Engineer: The surface to be covered is a mostly helical patch on the DNA binding domain of a Bacillales methylated-DNA-[protein]-cysteine S-methyltransferase family protein.

The target sequence: MTPFTERVIQLIQNIPEGKVATYGQIASLAGSPRAARQVVRILHSMSKKYQLPWHRVINAQGKIGLKDEQSYYEQLMRLEAEGIAFGQHDWIDLEIFQWKTDKDRC

The starting nanobody: EVQLVESGGGLVQPGGSLRLSCAASGFTYSDYYESWVRQAPGKGLEWIGRISSSGSTRYNPSLKSLVTISRDNSKNTLYLQMNSLRAEDTATYYCARLVRDRTGTVYWGQGTTVTVSS

The two are predicted to dock like this:
Amino acid sequence: MTPFTERVIQLIQNIPEGKVATYGQIASLAGSPRAARQVVRILHSMSKKYQLPWHRVINAQGKIGLKDEQSYYEQLMRLEAEGIAFGQHDWIDLEIFQWKTDKDRC
Amino acid sequence: EVQLVESGGGLVQPGGSLRLSCAASGFTYSDYYESWVRQAPGKGLEWIGRISSSGSTRYNPSLKSLVTISRDNSKNTLYLQMNSLRAEDTATYYCARLVRDRTGTVYWGQGTTVTVSS
Repeated sequence: MTPFTERVIQLIQNIPEGKVATYGQIASLAGSPRAARQVVRILHSMSKKYQLPWHRVINAQGKIGLKDEQSYYEQLMRLEAEGIAFGQHDWIDLEIFQWKTDKDRC
Repeated sequence: EVQLVESGGGLVQPGGSLRLSCAASGFTYSDYYESWVRQAPGKGLEWIGRISSSGSTRYNPSLKSLVTISRDNSKNTLYLQMNSLRAEDTATYYCARLVRDRTGTVYWGQGTTVTVSS
């Protein structure tokens, strides 16, 4: 496992209940801002093994990014149970719900 | 061991009404959400709505006027009432339960088919 993959896993594990992070946010925090697609690949391959809260990672448009429709609705149900409010077309307001990390506090 | 079983599907005429049931068994957690989802032939899944264990409901805005979700806790059974049915309501209807255990597990039923046709 590469150091980037380890940092991505740790970051995703730390997303608080009731908050979300974007793929690009996780890539940037893990040290490779252009690696959002690699975050998607890590979530696809590692979520079951490491019991990641994969449902807390969404795209930069505030939308669930999964293509598989069953997984899409499982993510929606998990987020709603954590208190995430959805707008029209299942939009999530990132100003309200995006995880604010220590890097964001300055 | 844990099980969700949908029933009540079948053939109904346009303009008709139908009540679907989802019987739950084997679940021990009291904090949960239950949802109805449907899939029309050749189409993707469409979320209909959900009810919480406390009775709070939320609906897909495009379906809100056509459906009512309710629950009989004494029978551990979820219901979907559908009114003014149209051909586009032809689909397989699934129930799902999100159990707020340590993992947040989602369980799915096998589905019941509704056909709206003259």

Analyst: Every structure and binding change here is a computational prediction, not an observation. Numbering is sequential along each chain, without an antibody scheme. Initially, the binder's framework residues Leu45, Trp47 and Trp108 lie along the target helix between Glu69 and Met77. CDR2 pairs charges with target Glu80, and CDR3 covers target Met77 and Arg78.

Engineer: Which way does binding move with Arg58Lys + Leu98Val + Thr103Asn + Gly104Tyr?

Analyst: Upward, in the prediction, so this becomes the parent sequence. In CDR3, Tyr104 adds a hydrogen bond to target Glu17 and packs against Glu17, Arg78, Ala81 and Glu82. Position 98 moves from target Arg78 to Met77 and Ala81, while 58 and 103 keep their bonds. Filling the space beside glycine plausibly helps, but no substitution is isolated.

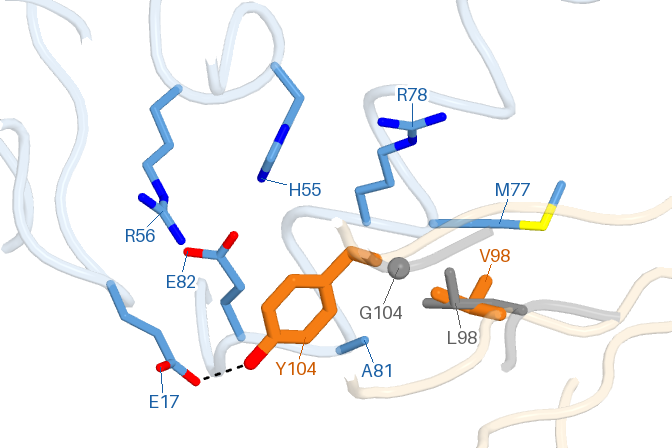
Gly104Tyr and Leu98Val near target Glu17, Met77 and Arg78, with old side chains gray, new ones orange and target residues blue. These views use one predicted model apiece and draw its polar contacts as dashes; the description keeps to bonds found in a majority of the models.

Engineer: Characterise the outcome of Glu34Met + Ser54Asp + Lys58Arg + Arg102Pro.

Analyst: Greatly impaired predicted binding, with no reliable placement. Only Lys58 has a steady contact in the parent, a salt bridge to target Glu80 that arginine can also make. That suggests the trouble lies among the other substitutions.

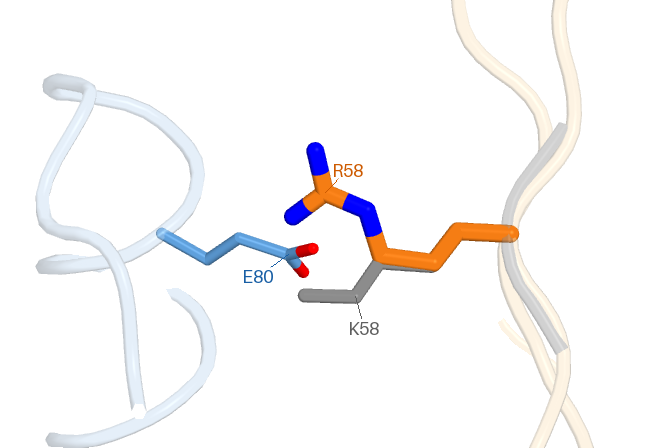
Lys58Arg beside target Glu80, overlaid on the parent pose.

Engineer: Is Arg102Pro alone a poorer binder than the parent sequence?

Analyst: Yes, it is predicted to be poorer. Proline grazes target Arg56 and CDR1 gains contacts, but binder Leu45, Lys58 and Arg100 lose bonds to target Tyr73, Glu80 and Ala81, respectively. Proline's constrained backbone may reshape CDR3.

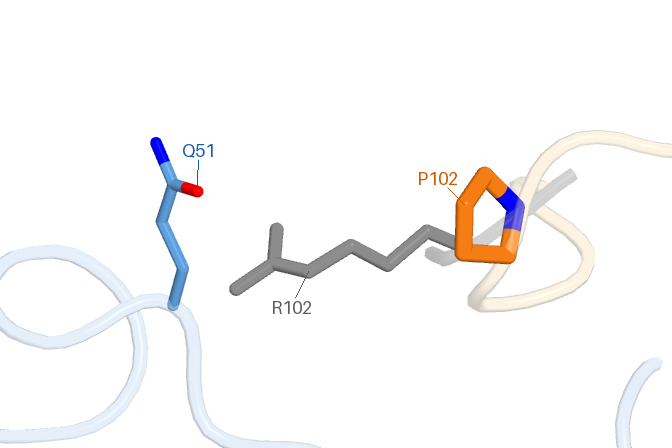
Arg102Pro near target Gln51.

Engineer: Where does Tyr104Met take binding?

Analyst: Nowhere; the prediction stays about flat, and the parent keeps tyrosine. Methionine still rests against target Arg78 and Glu82. It gives up target Ala81 and Glu17, but binder Arg100 regains a salt bridge to Glu17, which may compensate.

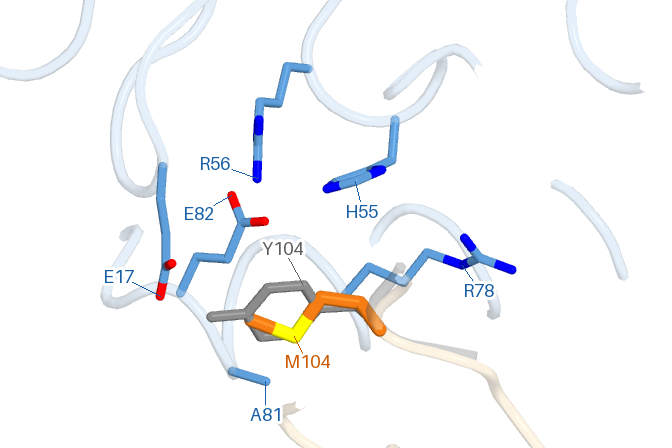
Tyr104Met near target Glu17, Arg78 and Glu82.

Engineer: How would you characterise Tyr33Asn?

Analyst: Improved predicted binding, and it is carried forward. This CDR1 position trades packing on target Ala81 for a hydrogen bond to Glu80, whose carboxylate may suit a small amide. Binder Asn103 gains a bond to the target Gln51 backbone, although Lys58 loses its salt bridge and Leu45 its hydrogen bond to target Tyr73.

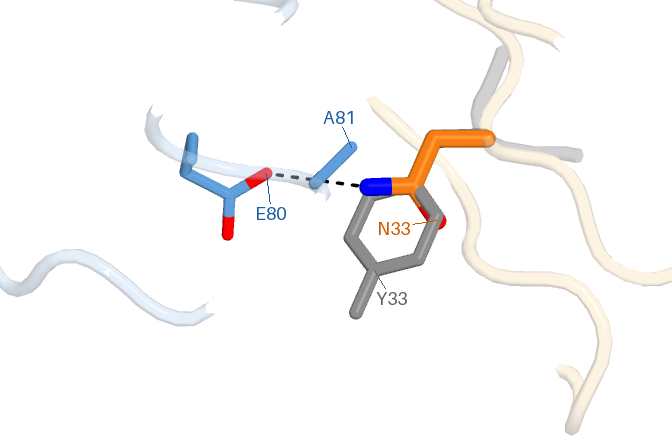
Tyr33Asn beside target Glu80 and Ala81.

Engineer: Is the Val98Phe + Arg100Leu variant a poorer binder?

Analyst: Yes, far poorer as modelled, with no dependable pose. Val98 fits against target Met77 and Ala81, while Arg100 only brushes Ala81. A phenyl ring may crowd the helix, though losing the arginine could also matter.

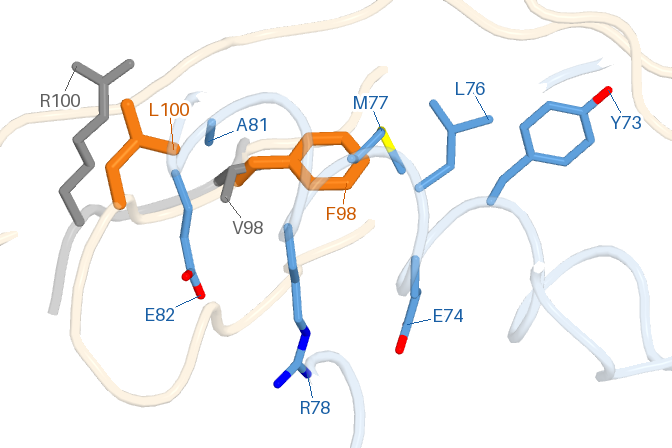
Val98Phe + Arg100Leu overlaid on the parent pose near target Met77 and Ala81.

Engineer: Which direction does binding move with Arg50His + Val98Trp?

Analyst: Downward, the model says, and the pose changes. In CDR2, His50 abandons the salt bridge to target Glu80 for contacts with Leu76 and Asp90. Binder Trp98 leaves target Met77 and Ala81 for Glu80, Gly83, Ile84 and Ala85. Lost charge, added bulk or both may displace the binder.

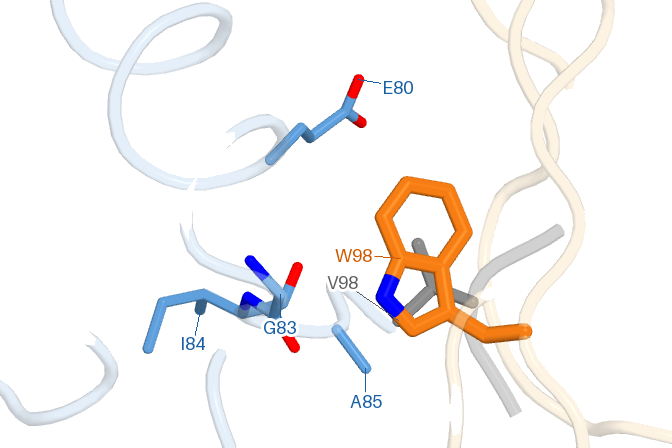
Val98Trp near target Glu80, Ile84 and Ala85, with the parent overlaid on the new pose.

Engineer: Characterise Arg100Leu + Arg102Glu + Asn103Tyr + Tyr104Gly.

Analyst: Severely impaired computed binding, without a convincing complex. This removes both the Tyr104 ring and the Asn103 side chain, which lies by target Gln51 and Pro53. CDR3 also becomes more negative near an acid-rich helix. These possible causes cannot be separated.

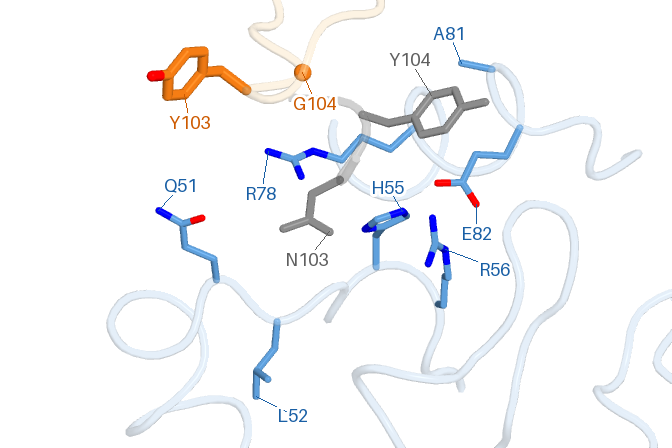
Tyr104Gly and Asn103Tyr near target Gln51, Arg78 and Glu82.

Engineer: Does Arg100Tyr + Tyr104Gly bind more poorly than the parent sequence?

Analyst: Yes, much more poorly in the prediction, and its placement is uncertain. Unlike methionine, glycine offers no side chain to cover target Arg78 and Glu82. That is a plausible cause, but Arg100Tyr may contribute.

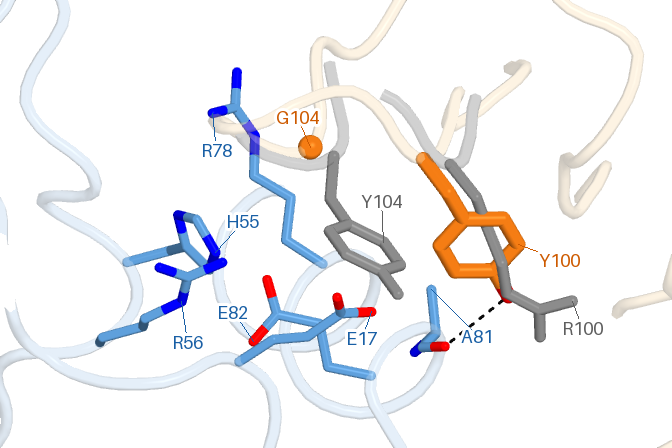
Arg100Tyr + Tyr104Gly near target Glu17, Arg78 and Glu82.

Engineer: Which way does binding go with Arg100Gln + Asn103Tyr?

Analyst: Sharply downward, as computed. Neither new residue holds a steady contact, so position 103 lets go of target Gln51, Pro53 and Arg78. The pose shifts, separating binder Leu45 from target Glu69 and binder Val106 from target Glu74. Tyrosine may be too large for asparagine's niche.

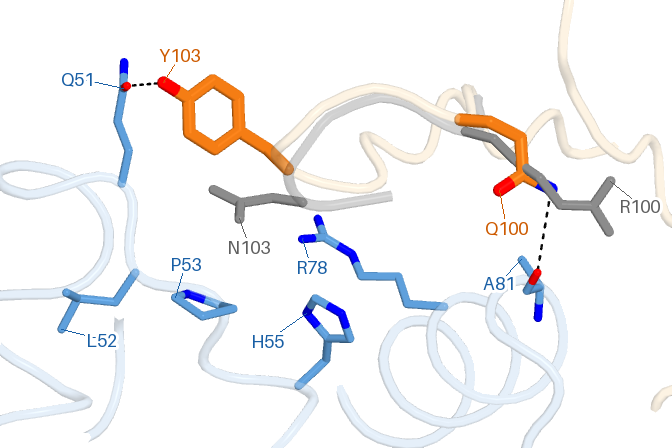
Arg100Gln + Asn103Tyr near target Gln51, Pro53 and Ala81.

Engineer: What is the outcome of Asp31Ala + Tyr32Ser?

Analyst: Greatly improved predicted binding, making this the parent sequence. Neither CDR1 residue has a steady contact beforehand. Afterwards, Ser32 merely skims target Ala81, and binder Tyr104 loses its backbone bond to target Arg78. The contacts do not explain the gain.

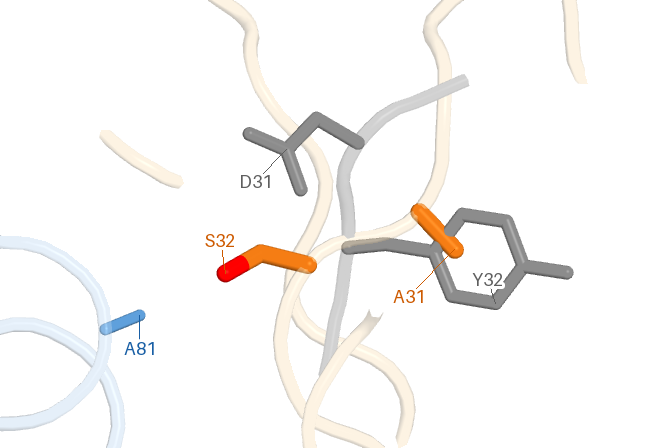
Asp31Ala + Tyr32Ser near target Ala81.

Engineer: Is Val98Met + Arg102Lys + Asn103Phe + Tyr104Asn a poorer binder?

Analyst: Yes, it is expected to be far poorer, and no trustworthy pose emerges. All these positions touch the target in the parent, where Arg102 now joins Asn103 in bonding to the target Gln51 backbone. Phenylalanine lacks a hydrogen-bonding side chain and asparagine offers less packing surface than tyrosine, so several losses may combine.

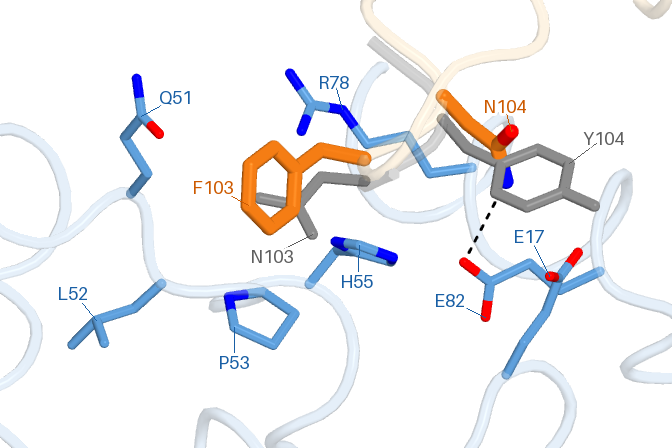
Asn103Phe and Tyr104Asn near target Glu17, Gln51 and Arg78.

Engineer: Where does binding move with Asn103Val + Thr105His?

Analyst: Steeply downward in the model, leaving the pose unresolved. Valine is close to asparagine in size but branched and nonpolar, so it may suit the target Gln51 backbone poorly. Binder Thr105 only grazes target Arg78, yet a larger histidine could interfere there.

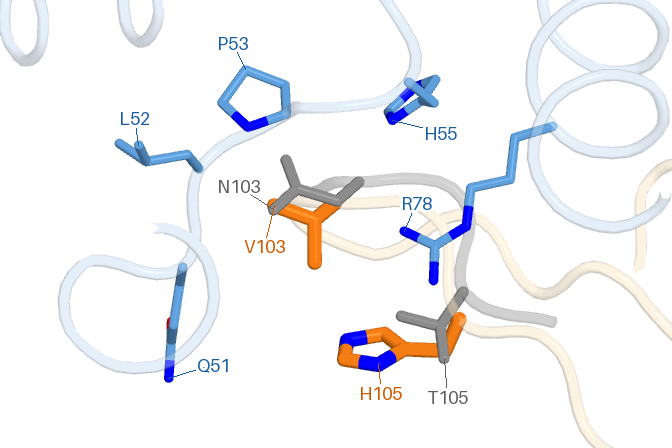
Asn103Val + Thr105His overlaid on the parent pose near target Gln51, Pro53 and Arg78.

Engineer: Characterise Arg102Tyr + Asn103Asp.

Analyst: Strongly impaired binding is predicted. Both positions lose their bonds to the target Gln51 backbone, and Asp103 retains only a faint touch on target Arg78. Arginine and asparagine side chains can donate hydrogen bonds to a backbone carbonyl. Aspartate cannot, which may explain part of the loss.

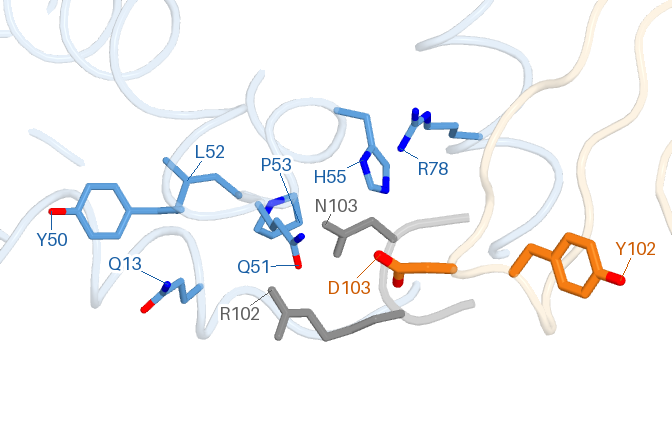
Arg102Tyr + Asn103Asp near target Gln51, Pro53 and Arg78.

Engineer: Is Ser32Gln + Lys58Arg + Asn103Asp + Tyr104Phe poorer than the parent sequence?

Analyst: Yes, a poorer binder by prediction. Gln32 packs against target Ala81, Arg58 keeps the bridge to target Glu80, and Phe104 preserves the ring's packing without the hydrogen bond to target Glu17. Asp103 again loses target Gln51 and Pro53, making it a likely contributor.

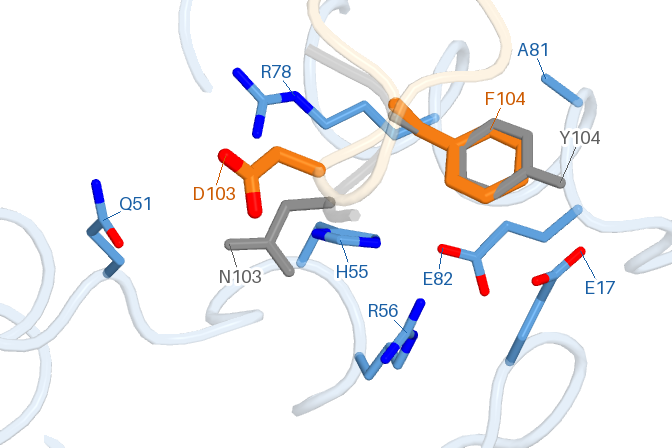
Tyr104Phe and Asn103Asp near target Glu17, Gln51 and Arg78.

Engineer: Which direction does binding take with Val106Gln?

Analyst: Far downward in the prediction, with no credible docking. This CDR3 valine nestles against target Glu74, Met77 and Arg78. Longer, polar glutamine probably fits badly between the methionine and the carbon stems of its charged neighbours.

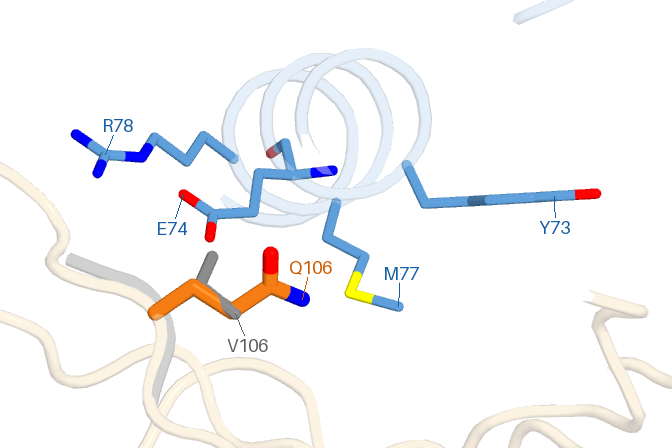
Val106Gln overlaid on the parent pose near target Glu74, Met77 and Arg78.

Engineer: Which design comes out best overall?

Analyst: The one carrying Asp31Ala + Tyr32Ser + Tyr33Asn + Arg58Lys + Leu98Val + Thr103Asn + Gly104Tyr. It is predicted to bind far better than the start, with a confidently modelled interface.

Its sequence: EVQLVESGGGLVQPGGSLRLSCAASGFTYSASNESWVRQAPGKGLEWIGRISSSGSTKYNPSLKSLVTISRDNSKNTLYLQMNSLRAEDTATYYCARVVRDRNYTVYWGQGTTVTVSS

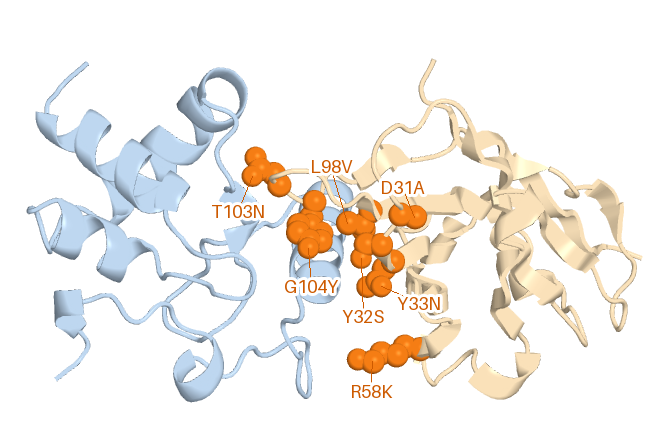
The whole final complex, target pale blue and binder pale orange, with side chains that differ from the start as orange spheres.

Engineer: What does this target want from a binder?

Analyst: The predictions favor compact hydrophobic residues around target Met77: binder Ala96, Val98 and Val106, with the most direct evidence at 106. Framework Leu45, Trp47 and Trp108, never varied, cover the same helix. Binder Arg50 and Lys58 supply positive charge to target Glu80.

They also favor hydrogen-bond donors at binder 102 and 103, facing the target Gln51 backbone, and a substantial side chain at 104, tyrosine or methionine, over target Arg78 and Glu82. CDR1 fares better with asparagine at 33 and with the smaller Ala31 and Ser32 as a pair.

They disfavor proline at 102 and glutamine at 106. Bulk at 98, glycine at 104 and replacement of Arg50, Arg100 or Asn103 also accompany weaker predicted binding, although those changes only appear alongside other substitutions.